# Exploring a minibinder for a Uma2 family endonuclease

Target, a Uma2 family endonuclease from Nocardioidaceae: MSLEEFRRLPEKPKAEWVDGVAVIHTMPPVWDHSSLQAAVGFWFHSRFPTLLVGTEAEVWLPANRLRVPDLAVVEQPPSGDRLDATVDPPPLLVVEVLSPTTRGEDLVRKAPEYAAAGIAQYWVVDPDEPSIEVNQLVDGRWVAVAKVTEAAPTAPVVVPGHDEVELDFREVFRR

Starting binder: SAIRRIVVTRPDGSVGKIEIILDLDMDKPEWVRRQLEMVKDFLTPELEEKVEEALEKVKEGEDVEIN

In silico complex, binder last:
Amino acid sequence: MSLEEFRRLPEKPKAEWVDGVAVIHTMPPVWDHSSLQAAVGFWFHSRFPTLLVGTEAEVWLPANRLRVPDLAVVEQPPSGDRLDATVDPPPLLVVEVLSPTTRGEDLVRKAPEYAAAGIAQYWVVDPDEPSIEVNQLVDGRWVAVAKVTEAAPTAPVVVPGHDEVELDFREVFRR
Amino acid sequence: SAIRRIVVTRPDGSVGKIEIILDLDMDKPEWVRRQLEMVKDFLTPELEEKVEEALEKVKEGEDVEIN
Repeated sequence: MSLEEFRRLPEKPKAEWVDGVAVIHTMPPVWDHSSLQAAVGFWFHSRFPTLLVGTEAEVWLPANRLRVPDLAVVEQPPSGDRLDATVDPPPLLVVEVLSPTTRGEDLVRKAPEYAAAGIAQYWVVDPDEPSIEVNQLVDGRWVAVAKVTEAAPTAPVVVPGHDEVELDFREVFRR
Repeated sequence: SAIRRIVVTRPDGSVGKIEIILDLDMDKPEWVRRQLEMVKDFLTPELEEKVEEALEKVKEGEDVEIN
């Protein structure tokens, strides 16, 4: 389907547009996914005063792709300009909170697409391990530069262009 | 629990391809029904019935194509 046809689809659940194909993932009615998404968004907002965090934001990617990561994180415009509803150029980083319908497909299909777009970091939050993994783009590949779990709850993280901060698993996963 | 892809193409091709990704769990029939309810507005009543029939026959790890 064309992008114009895609825009006429129902608004819920949020669909992605992948080279002319509308892709729909069902969302389990689980509080943990929604709660973790909000917790990570707040973590960025509170620690990075010049970053903006979008939820359910459309992101333009190369090869006719419109993806909707759980979070997109962008630099605040220098002049305080308003951003369009669709993120273009691609964001500084994206965050995915894994769900049953997204775990295998997102890790296999989306990760290469985000890398091809030149997105600097790809954060994967796994509710079931549980864990947070921070992947840095290095020479077109994802390299895990931090992982936090209940057993190893803290790690230093550097968002490109920003000061080092401590990531604490316990501030996101209040278990 | 198994992930399934349901590929729906309208008979005239006017909307193009729609991929619906489900968590099929045969031990949780209410969860399967709820997922179909979430996406019903993307389907005609006829396509919805065909999807339900196809899901009864699908094996774990198989994609389903509906025309």

All structures and outcomes here are computed rather than measured, with each effect inferred by comparing predicted interfaces.

## Design 1

Problem: Would the binder replacement V15->Y likely compromise its hold on the target?

Solution: Unlikely; the predicted hold stays about the same. Either side chain at this loop position rests against target M1, so the ring finds no new partner, while binder K17 loses contact with target V21. The starting binder remains the running best.

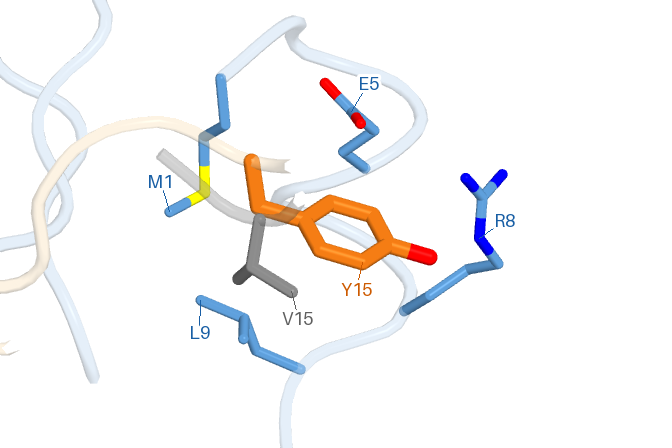
V15->Y near target M1, E5, R8 and L9, with the old side chain gray, the new one orange and target residues blue. The close-ups each come from a single predicted structure, whose polar contacts are dashed; the description keeps to bonds found in a majority of the models.

## Design 2

Problem: Is binding preserved, improved, or reduced following I3->L/E19->V/M38->Q?

Solution: Preserved, in the prediction. First-strand L3 meets target T101 as isoleucine does. In the second strand, V19 gives up glutamate's salt bridge to target R109 and contacts with V21 and V23, but keeps the backbone hydrogen bonds to A22 and I24. Helix residue Q38 gains contacts with target T26 and M27. Gains and losses may cancel, and nothing is carried forward.

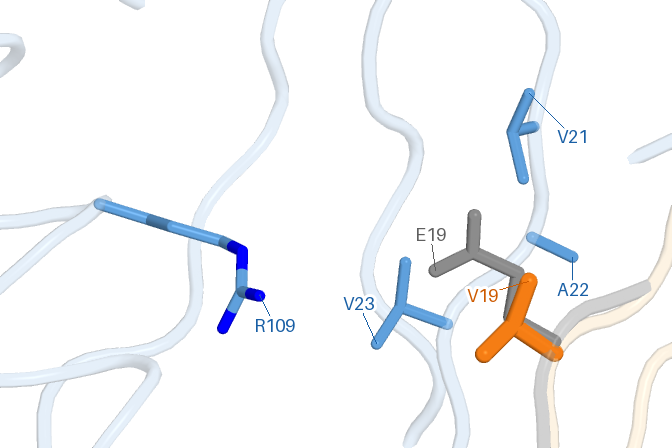
E19->V beside target V21, A22, V23 and R109.

## Design 3

Problem: Does M38->Q alone reduce binding?

Solution: No, modelled binding holds. Methionine only grazes the target, whereas glutamine lies against target T26 and hydrogen-bonds to the backbone of M27. Binder I3, however, loses target T101. The added bond brings no net benefit, and M38 stays.

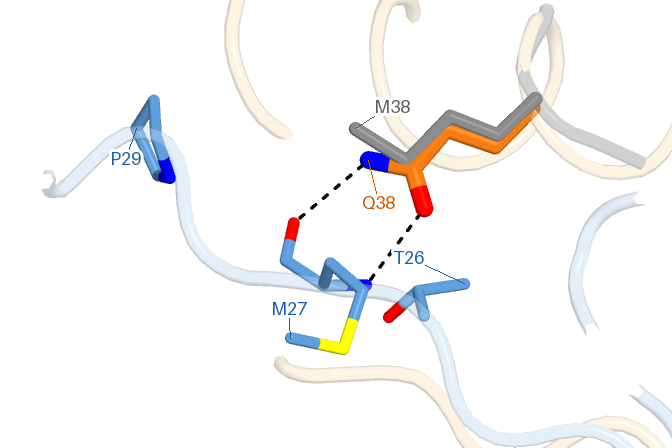
M38->Q near target T26, M27 and P29.

## Design 4

Problem: Is E19->T/D23->E/Q35->L expected to increase affinity?

Solution: No; a large decrease is expected, and the binder cannot be placed reliably. In the running best, E19 pairs with the target's strand, D23 touches target P100, and helix residue Q35 hydrogen-bonds to target T26. Leucine's side chain cannot make that bond, but no single replacement can be blamed. All are dropped.

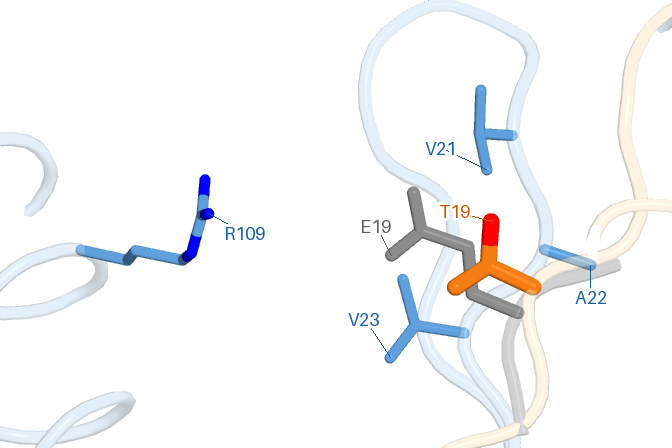
E19->T beside target V21, A22, V23 and R109.

## Design 5

Problem: With I3->L alone, is binding tightened or loosened?

Solution: Seemingly neither, as modelled. Both isomers sit against target T101, suggesting that this contact accepts either shape of hydrophobic side chain. The running best is unchanged.

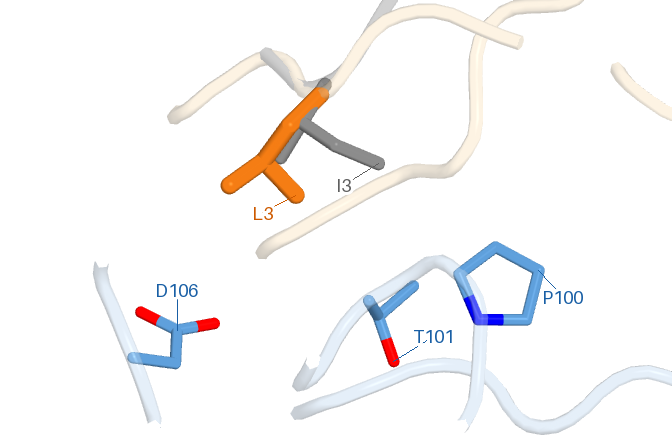
I3->L near target P100, T101 and D106.

## Design 6

Problem: Would I20->K, in the second strand, likely compromise the binder's hold?

Solution: Yes, severely in the prediction, which yields no dependable binding arrangement. I20 only brushes target I24, so direct contact hardly explains the loss. Isoleucine may instead support the strand that pairs with the target, a role poorly suited to flexible, charged lysine. I20 stays.

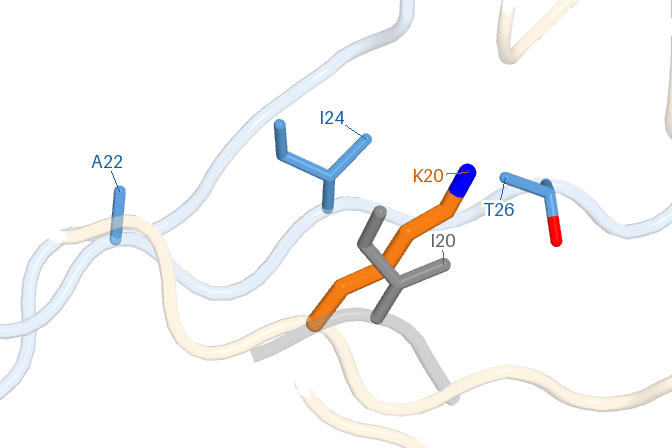
I20->K near target A22, I24 and T26.

## Design 7

Problem: Is binding preserved, improved, or reduced following A2->G/I3->L/L22->M?

Solution: Predicted binding is preserved. Loop position 2 has no lasting target contact either way, L3 still meets target T101, and second-strand M22 takes over leucine's contact with target T26. Binder I18 also reaches target M1, without evident benefit. These conservative replacements are not kept.

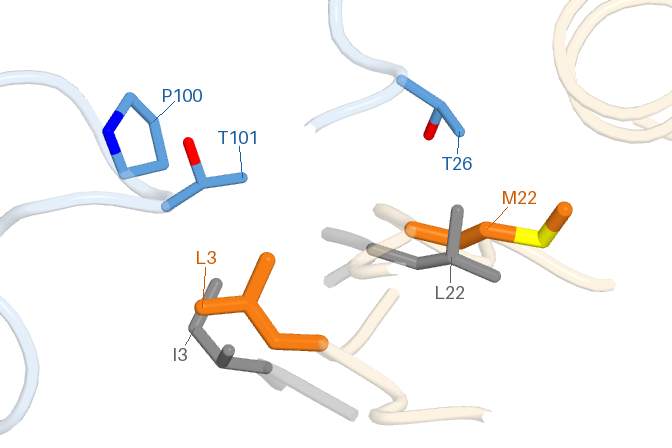
I3->L/L22->M near target T26, P100 and T101.

## Design 8

Problem: Does I21->T/L22->I/R34->Q reduce binding?

Solution: No, computed binding holds. T21 retains isoleucine's backbone bonds to target I24 and T26 and its contacts with H25 and T101, perhaps because both residues are beta-branched and suit a strand. I22 still touches target T26, and helix position 34 stays marginal to target P29. Binder I20 settles against target I24, while R5 loses its salt bridge to target E105. The running best stands.

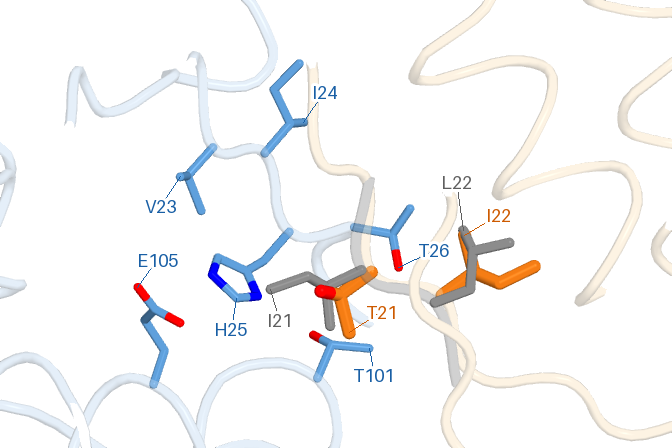
I21->T/L22->I near target V23, I24, H25, T26, T101 and E105.

## Design 9

Problem: Is R5->E/I20->L/F42->M expected to increase affinity?

Solution: No; a steep decrease is expected, with the binder's position uncertain. First-strand R5 pairs with target E105, which glutamate would repel. Helix residue F42 covers target L9, P10, K12, P13 and I24, a patch methionine may fill less well. Position 20 changes too, so the cause is unresolved. None is kept.

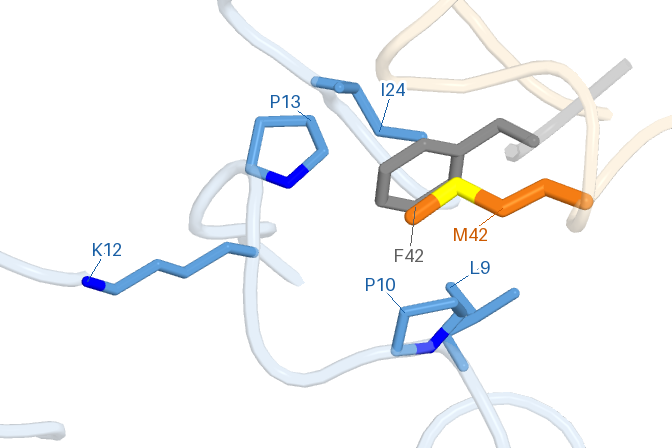
F42->M beside target L9, P10, K12, P13 and I24.

## Design 10

Problem: With K17->E, is binding tightened or loosened?

Solution: Neither, by the look of the prediction. This loop residue trades contact with target V21 for M1 and now lies near the like charge of target E5. Its backbone bond to target A22 survives, which may explain why charge reversal is tolerated. K17 stays.

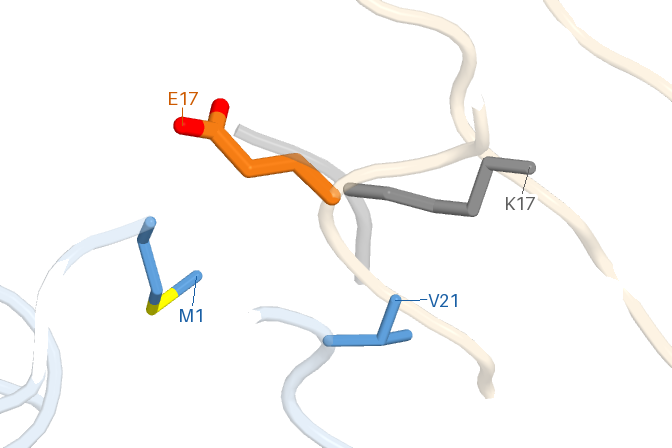
K17->E near target M1 and V21.

## Design 11

Problem: Would F42->R likely compromise the binder's hold?

Solution: Yes, the predicted hold weakens, and no trustworthy placement emerges. Phenylalanine's ring lies on the largely nonpolar patch around target L9, P10, P13 and I24. Arginine would bring a positive charge there, close to target K12, probably a poor match. F42 stays.

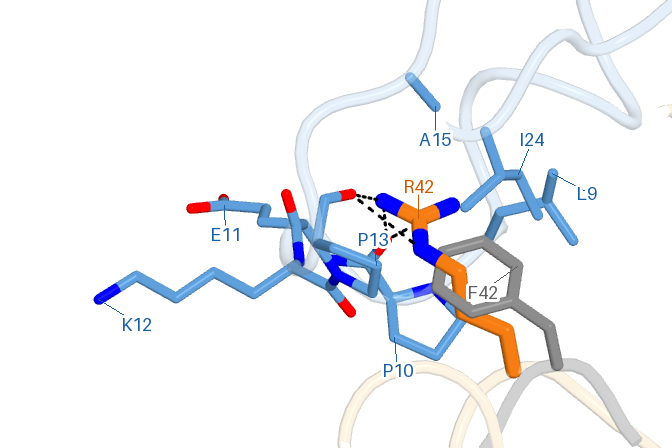
F42->R near target L9, P10, K12, P13 and I24.

## Design 12

Problem: Is binding preserved, improved, or reduced following R5->A/I18->P/F42->M?

Solution: Greatly reduced, in a prediction that leaves the docking unsettled. Alanine cannot form R5's salt bridge to target E105, and methionine lacks F42's ring. I18 only skims the target, but proline lacks a backbone NH and could distort the second strand. Any of these could contribute, and all are dropped.

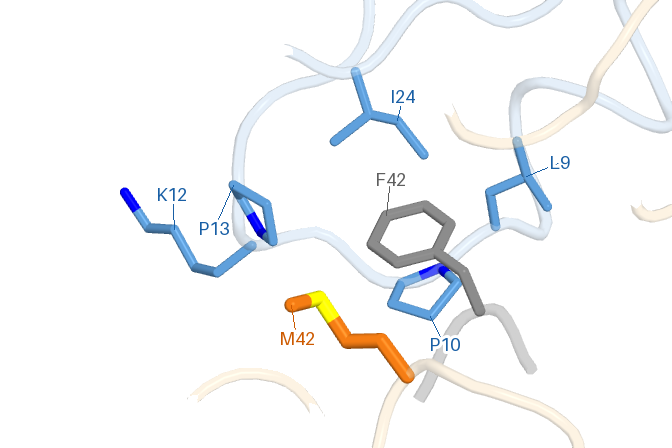
F42->M overlaid on the earlier design's pose, beside target L9, P10, K12, P13 and I24.

## Design 13

Problem: Does E19->Y reduce binding?

Solution: No, predicted binding increases greatly. Tyrosine gives up the salt bridge to target R109 but keeps the backbone bonds to A22 and I24 and the contacts with V21 and V23. An uncharged side chain may suit those valines better.

The wider interface shifts too. Binder R5 gains a salt bridge to target D106, I18 meets target A22, and D23 hydrogen-bonds to target H25. Meanwhile, binder I21 loses target T101 and a hydrogen bond to T26, and binder D41 leaves target P10. This design becomes the running best.

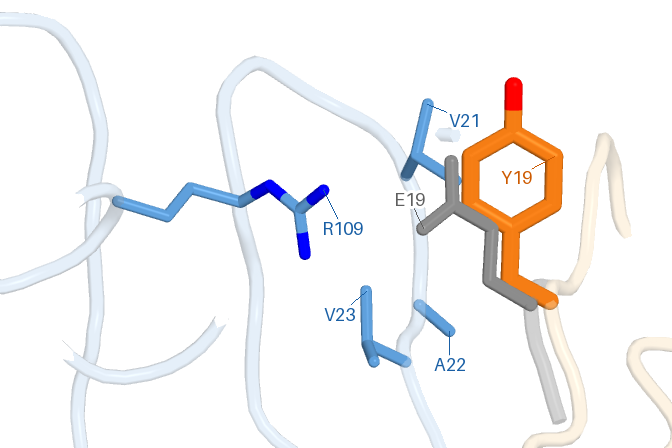
E19->Y beside target V21, A22, V23 and R109.

## Design 14

Problem: Is I20->L, added to the Y19 binder, expected to increase affinity?

Solution: No; a large decrease is expected, with no reliable placement. I20's faint contact with target I24 does not account for this. Since both leucine and lysine fare badly, hydrophobicity alone seems insufficient, and the strand may need isoleucine's beta-branched shape. This replacement could also explain design 9. I20 stays.

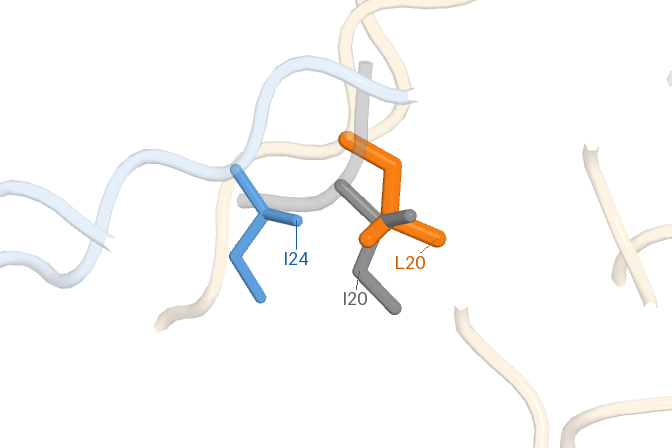
I20->L next to target I24.

## Design 15

Problem: With V7->K/V15->Y/Y19->V, is binding tightened or loosened?

Solution: Seemingly neither, in the prediction. First-strand position 7 has no steady target partner either way. Y15 reaches target L9, where valine only grazes M1. V19 loses target V23 but keeps V21 and the backbone bonds, while binder I18 leaves target A22. The ring at 19 appears dispensable in this combination, but the Y19 binder remains the running best.

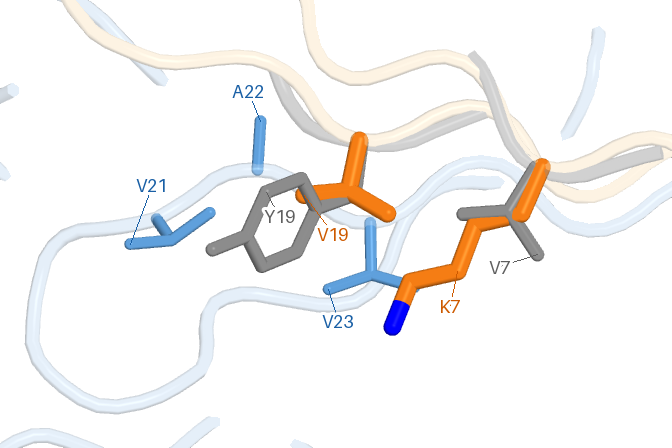
V7->K/Y19->V with target V21, A22 and V23.

## Design 16

Problem: Would R5->S/G16->L/F42->N likely compromise the binder's hold?

Solution: Yes, drastically as modelled, and the binder finds no convincing position. Serine cannot reproduce R5's salt bridge to target D106, and small, polar asparagine is a poor substitute for F42 against target P10, P13 and I24. Leucine may also strain the loop at G16, near target M1. Their effects cannot be separated, and none is kept.

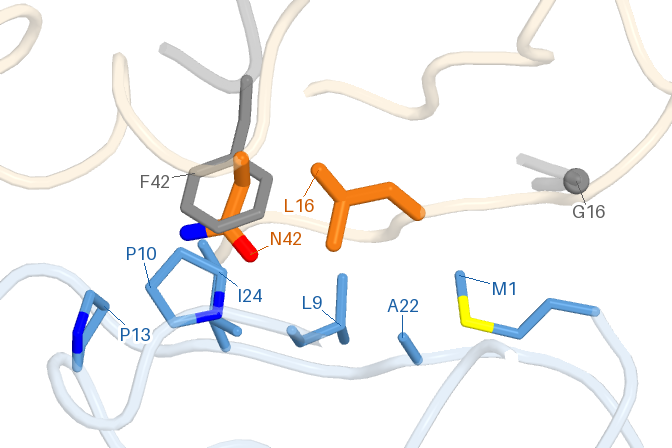
G16->L/F42->N near target M1, L9, P10, P13, A22 and I24.

## Design 17

Problem: Is binding preserved, improved, or reduced following I3->L/G13->E/Y19->V?

Solution: Improved, according to the prediction. L3 touches target P100 as well as T101. Loop position 13 makes no lasting target contact before or after. V19 keeps target V21 and its backbone bonds but loses V23, and binder I18 leaves target A22.

No replacement can take sole credit. Design 2 also carries L3 and V19 yet only matches the start, and the contacts do not fully explain the difference. All three replacements enter the running best.

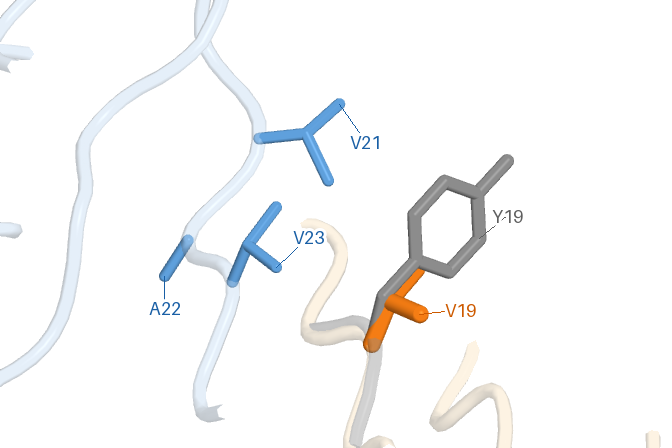
Y19->V beside target V21, A22 and V23.

## Design 18

Problem: Does R5->Q/V39->I/D63->E reduce binding?

Solution: Yes, it reduces predicted binding. R5 bridges to target E105 and D106, despite lying against positively charged R103, whereas Q5 merely brushes target T101. Loop residue D63 forms a salt bridge with target R103 that E63 does not maintain. Helix position 39 stays peripheral. Binder D23 gains packing against target H25, while L3 loses target P100. The lost charge pairs are a plausible cause, and the running best is unchanged.

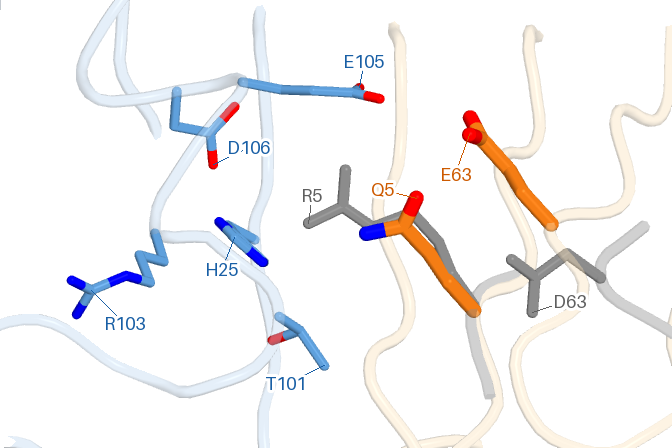
R5->Q/D63->E near target H25, T101, R103, E105 and D106.

## What this target wants from a binder

Design 17 is the best overall, with a confidently modelled interface and far better predicted binding than the start. It differs from the start by I3->L/G13->E/E19->V.

Final binder: SALRRIVVTRPDESVGKIVIILDLDMDKPEWVRRQLEMVKDFLTPELEEKVEEALEKVKEGEDVEIN

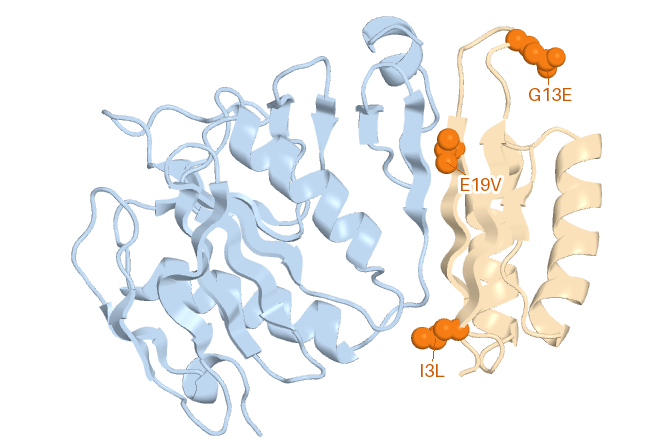
The final complex, with the target pale blue, the binder pale orange and side chains that differ from the start as orange spheres.

The predictions favor an intact strand pairing, with the backbones of binder residues 17, 19, 21 and 23 bonded to target A22, I24 and T26. Position 19, beside target V21, does best with tyrosine or, in some combinations, valine. Position 20 favors isoleucine, while positions 17, 21 and 22 tolerate the replacements tried.

Around that strand, the predictions favor F42's aromatic ring on target L9, P10, P13 and I24, and leucine or isoleucine at position 3 against target T101. The best design also keeps polar D23 and Q35 bonded to target H25 and T26, positive R5 facing target E105 and D106, and negative D63 facing target R103, although none of these four is tested alone.

The clearest things to avoid are lysine or leucine at position 20 and arginine at 42. The predictions also caution against losing R5 or putting proline in the pairing strand, though that evidence comes only from combined replacements.